User: Here is the target, a gamma-glutamylcyclotransferase family protein: MSMVFVYGTLMKGYENHRYYLAQAEYLGKGEIEGYALYAVSSFPGIVPEKGEKVKGELYRVDSDTLVELDILEGEGSLYLRKMVKVTMDQKTVEAWVYIWNGETRGKKKINYDDQPWKG

And here is the starting nanobody: ELQLVESGGGLVQAGGSLTVSCAASGSTRGRPHMGWSRQAPGKERELVAEITFNGLAEYADTVKGRFTISRDNAKNTLYLQMNSLKPEDTAMYYCAAMRKSPALEEPIYYWGQGTQVTVSG

Predicted starting complex, target first:
């Protein structure tokens, strides 16, 4: 079992949630620091950026689900999966997150006050 | 390329049971979301049942309680167990698979050739 932090189309109520996370254990809302959120296409991406934060959701997933998430996110090309610290209420946990591996020039940054990503 | 081959169709009496199968081959990564659709003569193809890679099943109202979809990921095989069959279940039954990717903004759909189920009486 692994923990995964999601901030886009995998969040509850969004198009990919049913296919990948409907049976996964929802652990709650959380934040990560040191990343900025961009509307990179019809879907979002995050990149390292000091002073920025990203709101999202935390899930516990099995190894089969993690493989399917890697496929969905084009891991190793379109996104890179990395371990990060997620702040939840008063505690910090480690979780996987998918970091955008493309350009953000010309893309709209989604400021913290406009988060979580709304589609 | 993912290939789907259905089998197990045939003639069955009303009230009877039948299992159709779908063998999936050709893909070496991940497990697609899968399902069964059917098409009767002169009608549009309709979704019968679908199942996620980890076993969450959904059914059309017309088959709930009578049909069961399942998958055996070790054998890459999809099943549809059909019980309490009625003449209106007569159709060509198609296996389908769907893959999603962020690089492709639309899902890719794969279809089998179909297997005929005929319910008489």
């Amino acid at each position: 079992m692994s923990m995964v932090f999601v901030y886009g189309t995998l969040m509850k109520g969004y198009e990919n949630h049913r296919y990948y996370l409907a049976q996964a254990e929802y652990l709650g809302k959380g934040e990560i620091e040191g990343y900025a959120l961009y509307a990179v296409s019809s879907f979002p991406g995050i990149v390292p950026e000091k002073g920025e934060k990203v709101k999202g959701e935390l899930y516990r997933v099995d190894s089969d689900t993690l493989v399917e998430l890697d496929i969905l996110e084009g891991e190793g090309s379109l996104y890179l999966r990395k371990m990060v610290k997620v702040t939840m209420d008063q505690k910090t946990v480690e979780a996987w997150v998918y970091i955008w591996n493309g350009e953000t020039r010309g893309k709209k940054k989604i400021n913290y006050d406009d988060q979580p990503w709304k589609g | 390329e993912l290939q789907l081959v259905e089998s197990g169709g045939g003639l069955v009496q009303a009230g009877g049971s039948l299992t159709v199968s779908c063998a999936a081959s050709g893909s070496t990564r991940g497990r697609p979301h899968m399902g069964w659709s059917r098409q009767a003569p002169g009608k549009e193809r309709e979704l019968v049942a679908e199942i996620t890679f980890n076993g969450l099943a959904e059914y059309a109202d017309t088959v709930k309680g009578r049909f069961t979809i399942s998958r055996d990921n070790a054998k890459n095989t999809l099943y549809l167990q059909m019980n309490s069959l009625k003449p209106e279940d007569t159709a060509m039954y198609y296996c389908a698979a769907m893959r999603k990717s962020p690089a492709l903004e639309e899902p890719i759909y794969y279809w089998g050739q179909g297997t005929q189920v005929t319910v008489s009486g």

What is the site like?

Expert: It spans two helical regions of the target. One carries Arg18, Tyr19 and Tyr20. The other mixes acidic Asp64, Glu68 and Glu73 with hydrophobic Val67, Ile71 and Leu72. Numbering is sequential along each chain and follows no antibody scheme. All structures and effects on binding here are computed predictions, not measurements.

User: How would F53Y, in the binder's CDR2, change the interaction with the target?

Expert: It is predicted to weaken it. Tyrosine adds a hydroxyl to the ring, but neither this design nor the start has a reliable placement on the target, so contacts cannot explain the result.

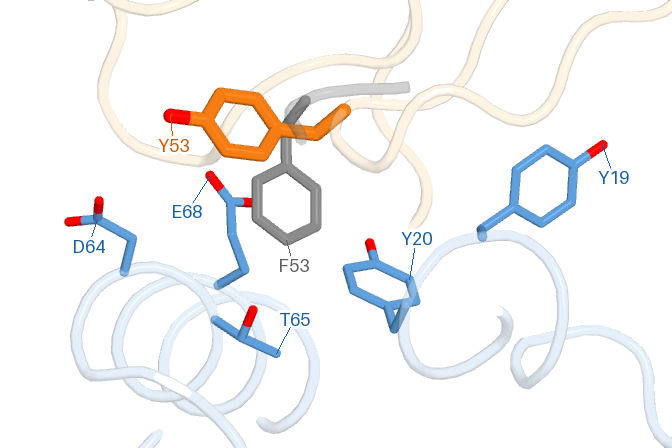
F53Y, with the old side chain gray, the new one orange, and target Tyr19, Tyr20, Asp64, Thr65 and Glu68 blue. Only one of the repeated predictions is pictured each time, with dashes for its possible hydrogen bonds; only those that persist from model to model count as bonds in the text.

User: Does G30A, in CDR1, compromise binding relative to the start?

Expert: Yes, the prediction is that it does. Alanine restricts the backbone more than glycine, which might matter in a loop, but the binding mode remains uncertain.

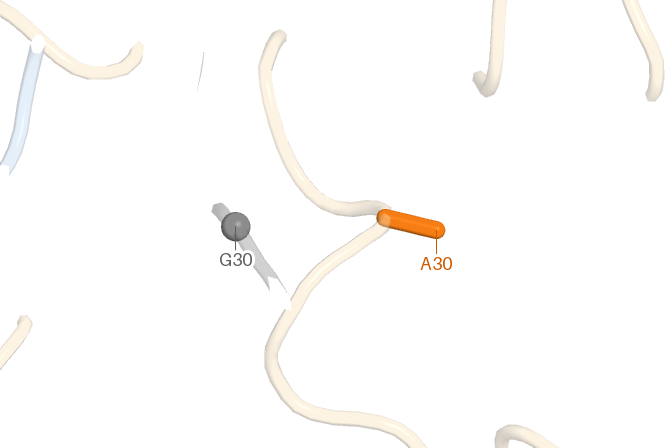
G30A, with the old binder laid onto the new pose and no target residue close enough to draw.

User: Is the F53D variant worse at binding than the start?

Expert: Yes, it is predicted to be worse. A large aromatic side chain becomes a small acid, again with no trustworthy complex to interpret.

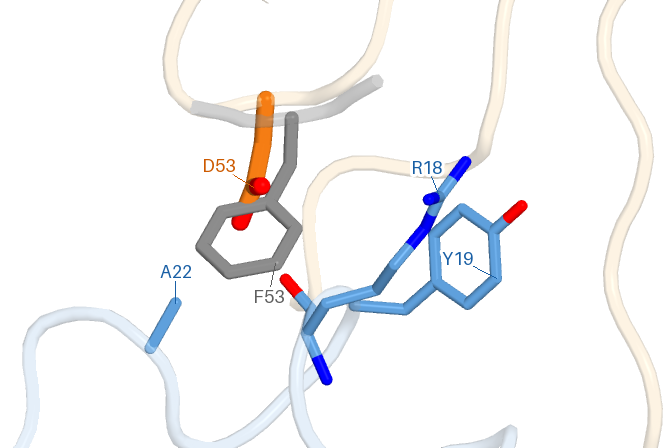
F53D near target Arg18, Tyr19 and Ala22, with the old binder laid onto the new pose.

User: What would F53R do to the interaction?

Expert: It is expected to weaken it. The placement is still unresolved, but since both charges fare worse, the position may prefer a nonpolar side chain.

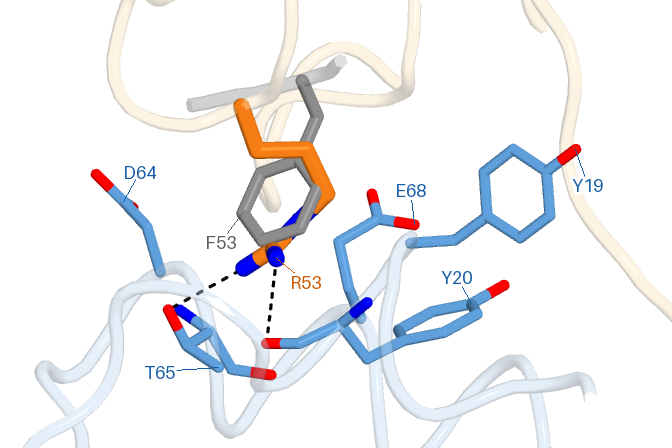
F53R with target Tyr19, Tyr20, Asp64, Thr65 and Glu68.

User: Does E50L, in CDR2, compromise binding?

Expert: Yes, predicted binding falls. Leucine removes a negative charge, though without a dependable pose I cannot name a lost partner. The start remains the best design so far.

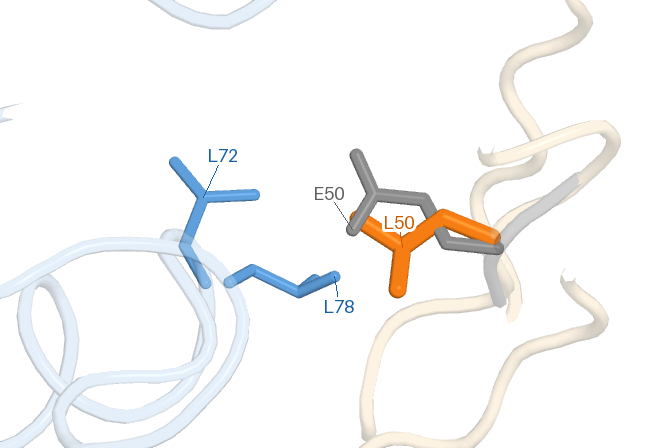
E50L near target Leu72 and Leu78, with the old binder laid onto the new pose.

User: Is the R31K variant, altered in CDR1, a worse binder than the start?

Expert: No, it is predicted to be better, and R31K is carried forward. The nanobody now takes a well-defined position, with its Lys31 resting against target Glu68 and making a backbone hydrogen bond to it. Arginine and lysine are both positive, so charge alone is not the difference. The slimmer lysine may fit this acidic helix more easily.

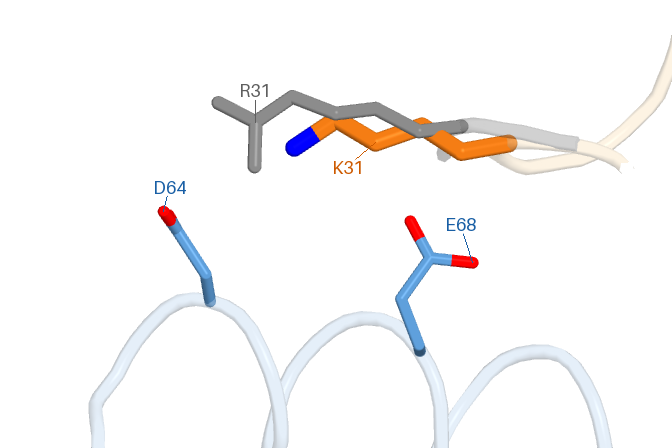
R31K beside target Asp64 and Glu68.

User: How would adding L56Q, in CDR2, change the interaction?

Expert: It would weaken it, according to the prediction. Binder Leu56 only grazes target Arg18, Ala22 and Gln23, whereas glutamine settles against Gln23. That closer contact does not account for the decline, and it shows that touching more need not help.

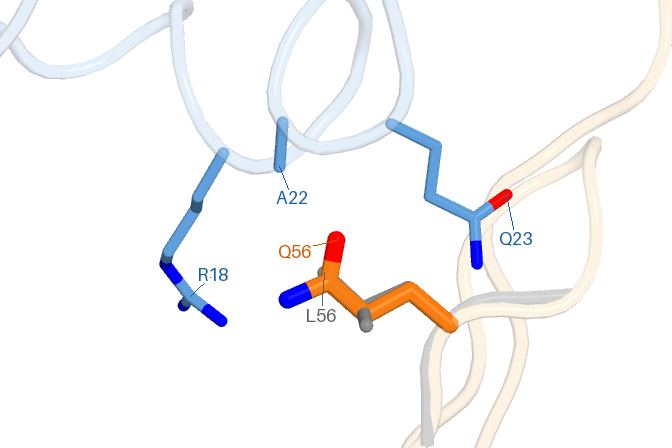
L56Q with target Arg18, Ala22 and Gln23.

User: Does T52K, also in CDR2, compromise binding relative to the best design so far?

Expert: Yes, the predicted loss is large. Binder Thr52 lies against target Tyr19, and with lysine the nanobody no longer docks reliably. A long, positive side chain probably fits poorly where a compact one meets the ring, especially with target Arg18 nearby.

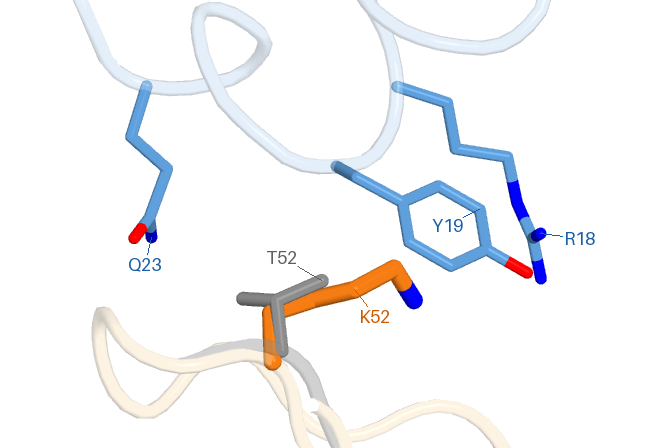
T52K with target Arg18, Tyr19 and Gln23.

User: Is the E50W variant worse at binding?

Expert: Yes, far worse in the prediction. Binder Glu50 forms a salt bridge with target Arg18 in the best design so far, while the variant has no dependable pose. Tryptophan both removes the charge and adds bulk, and either could contribute.

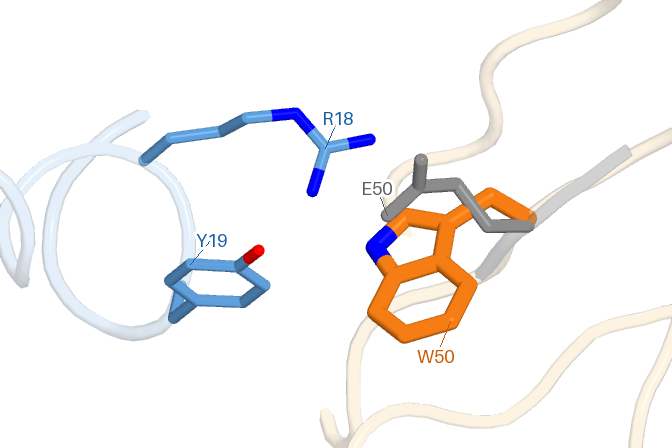
E50W near target Arg18 and Tyr19, with the variant laid onto the earlier design's pose.

User: How would N54F, in CDR2, affect the interaction?

Expert: It is expected to weaken it greatly. Binder Asn54 hydrogen bonds with target Gln23, including through backbone, and with phenylalanine the placement becomes uncertain. The spot seems to suit a small polar amide, whose hydrogen bonding a phenyl ring cannot reproduce.

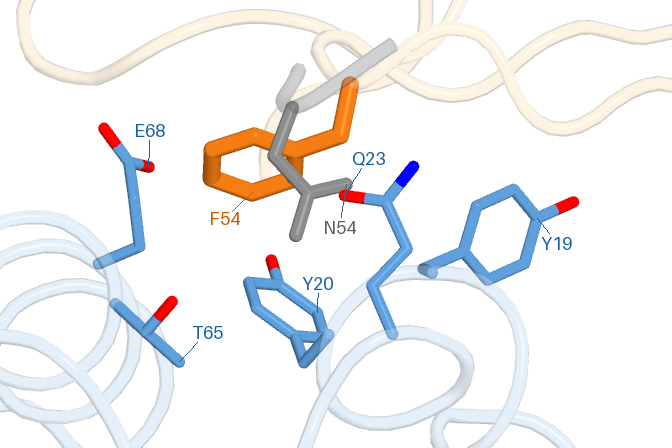
N54F with target Tyr19, Tyr20, Gln23, Thr65 and Glu68.

User: Does A103V, in CDR3, compromise binding?

Expert: No, predicted binding roughly matches the best design so far. Binder Ala103 just brushes target Leu78, while the larger valine packs against it. Elsewhere, binder His33 gains a hydrogen bond to target Tyr20. These additions bring no clear advantage, so alanine stays.

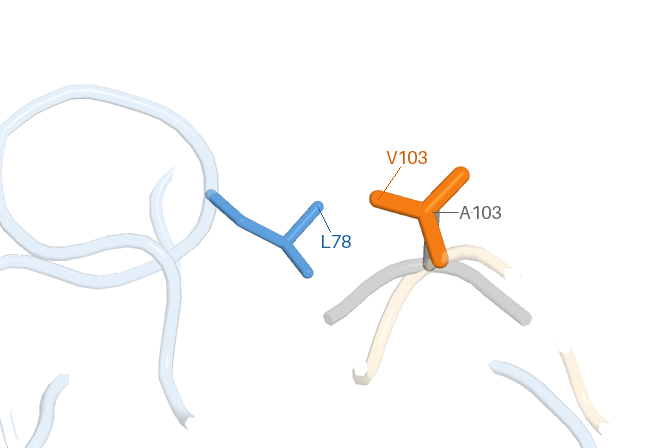
A103V beside target Leu78.

User: Is the A57T variant, changed in CDR2, a worse binder?

Expert: No, the two are predicted to be comparable. Neither alanine nor threonine keeps in steady contact with the target here, which probably explains the indifference. The substitution is not kept.

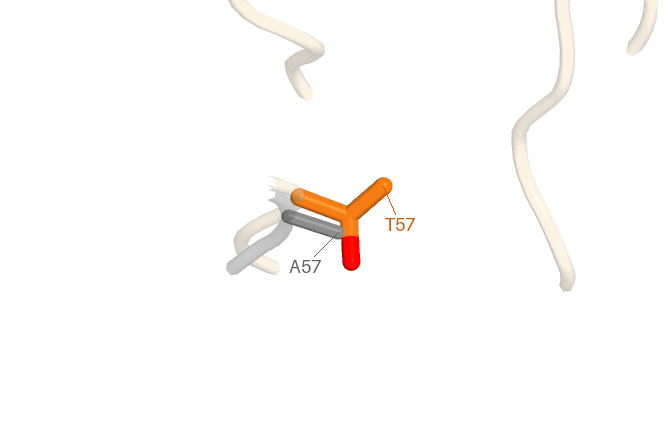
A57T, with no target residue close enough to draw.

User: How would F53K change the interaction?

Expert: It would weaken it sharply, by the prediction. In the best design so far, binder Phe53 nestles against target Tyr20, Thr65 and Glu68, spanning both helical regions. With lysine there is no convincing pose. A positive charge might look attractive near Glu68, but the ring's broad nonpolar surface appears to matter more, in line with the aspartate and arginine results.

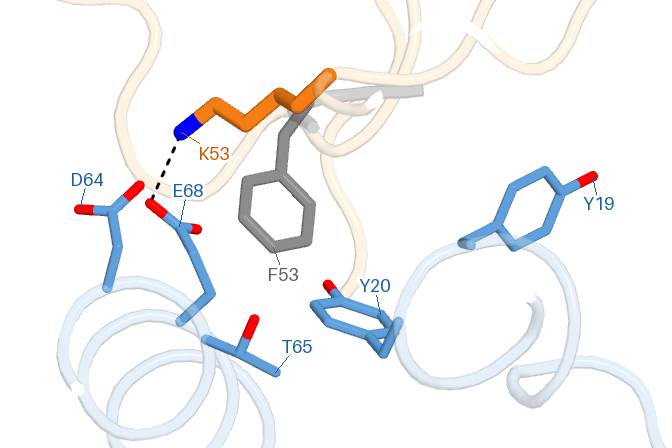
F53K with target Tyr19, Tyr20, Asp64, Thr65 and Glu68.

User: Does P102R, in CDR3, compromise binding?

Expert: No, it is a predicted improvement, and it joins R31K in the best design so far. Binder Pro102 sits against target Leu72 and Gly74. Arginine forms a salt bridge with target Glu73, a hydrogen bond to Thr9 and a backbone-to-backbone hydrogen bond with Leu72, and it packs against Phe43, Glu73 and Tyr79. Its long chain and flat, charged tip plausibly suit an acid flanked by aromatic rings.

The wider interface shifts too. Binder Arg29 meets target Ile71, binder Leu56 meets target Arg18, and binder Arg99 forms a salt bridge with target Glu68. Meanwhile, the binder loses Lys31's packing on target Glu68, Met98's packing on target Tyr19, and Glu50's salt bridge to target Arg18. The benefit may therefore not be entirely local.

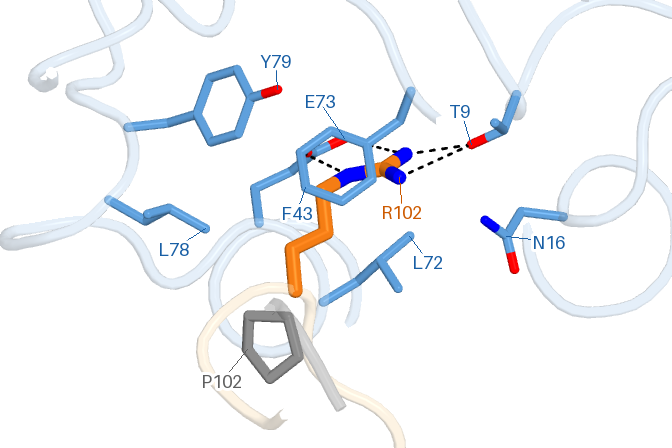
P102R with target Thr9, Asn16, Phe43, Leu72, Glu73, Leu78 and Tyr79.

User: On this new background, is the F53Y variant worse at binding?

Expert: Yes, it is predicted to be far worse. Where phenylalanine contacts target Tyr20, Thr65 and Glu68, tyrosine lies against Asp64 instead. Binder Asn54 trades a hydrogen bond to target Gln23 for packing, binder Arg29 moves from target Ile71 to Val67, and binder Arg102 replaces Lys100 in packing on target Leu72. The added hydroxyl seems enough to displace the ring from its seat.

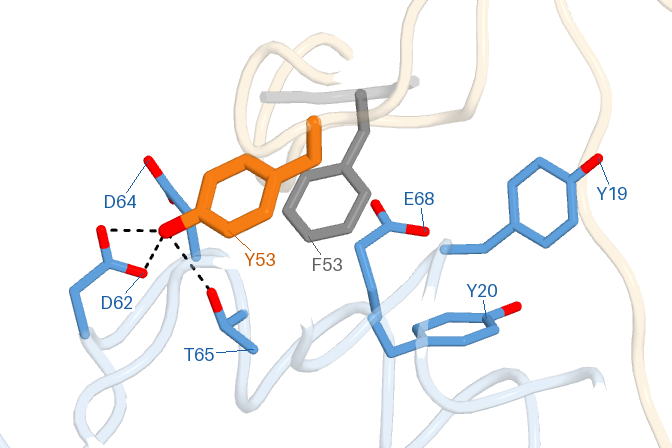
F53Y with target Tyr19, Tyr20, Asp62, Asp64, Thr65 and Glu68.

User: What would E50A do to the interaction?

Expert: It is expected to weaken it greatly, leaving no reliable pose. Binder Glu50 only skims target Tyr19 in the best design so far, so its contacts do not explain this. Since leucine, tryptophan and alanine all fare worse despite their different sizes, a reasonable inference is that negative charge near target Arg18 matters even without a steady salt bridge.

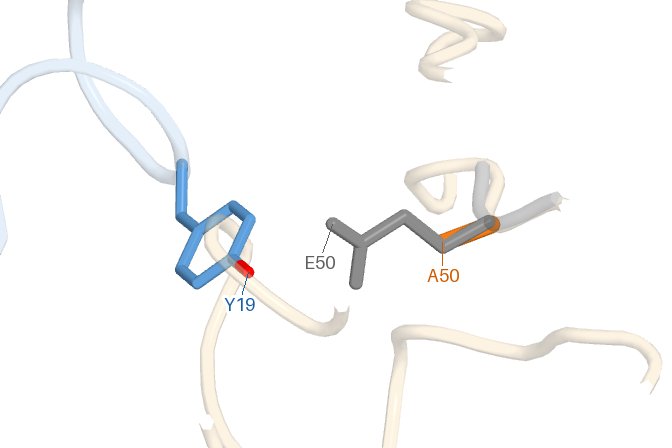
E50A near target Tyr19, with the variant laid onto the earlier design's pose.

User: Does H33L, in CDR1, compromise binding?

Expert: No, it is a large predicted improvement, and it is kept. Both histidine and leucine rest against target Tyr19, so the partner is unchanged, but nonpolar leucine may cover the ring better.

The surrounding contacts also change. Binder Arg29 gains packing on target Val67, binder Pro32 on target Tyr20, and binder Gly30 makes a backbone hydrogen bond to target Glu68. Binder Lys31 gives up its backbone hydrogen bond to that glutamate and a salt bridge with target Asp64, while binder Thr52 stops packing on target Tyr19. Some of the gain may come from this resettling of CDR1.

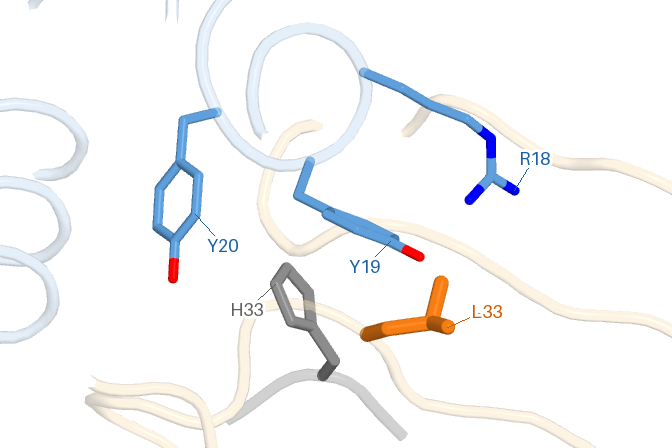
H33L with target Arg18, Tyr19 and Tyr20.

User: Which design is best overall?

Expert: R31K/H33L/P102R, which is predicted to bind far better than the start and has a confidently modelled interface. Its sequence is: ELQLVESGGGLVQAGGSLTVSCAASGSTRGKPLMGWSRQAPGKERELVAEITFNGLAEYADTVKGRFTISRDNAKNTLYLQMNSLKPEDTAMYYCAAMRKSRALEEPIYYWGQGTQVTVSG

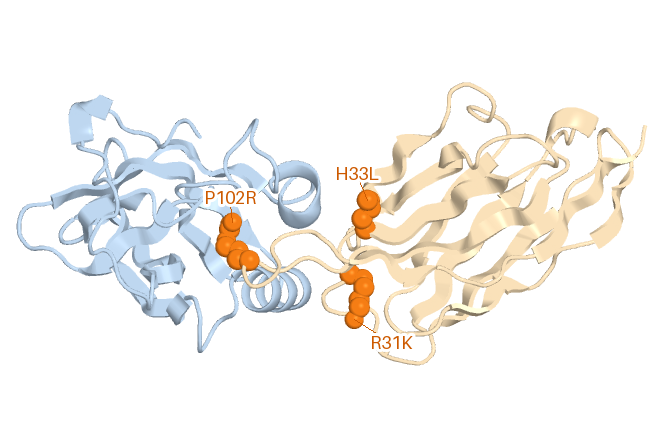
The whole final complex, with the target pale blue, the binder pale orange, and the R31K/H33L/P102R side chains as orange spheres.

User: What does this target want from a binder?

Expert: The predictions favor nonpolar cover for target Tyr19 and Tyr20. Binder Leu33 and Met98 meet the first, and binder Pro32 and Phe53 meet the second, with Phe53 also reaching target Thr65 and Glu68.

Around that center, they favor matched charges and hydrogen bonds. Binder Glu50 and Glu58 pair with target Arg18, binder Lys100 with target Glu15, and binder Arg102 with target Glu73 beside Phe43 and Tyr79. Binder Asn54 hydrogen bonds to the backbone of target Tyr20, and the backbone of binder Gly30 to target Glu68. Lysine is preferred to arginine at binder position 31 on the starting background, although its early contacts do not persist. The roles of binder Pro32, Glu58, Met98 and Lys100 rest on modelled contacts alone, as no substitution tests them.

In the binder, the predictions argue against charge or an added hydroxyl at 53, removing the acid at 50, lysine at 52, phenylalanine at 54, glutamine at 56 and, on the starting background, alanine at 30. Modest enlargements at 57 and 103 make little predicted difference.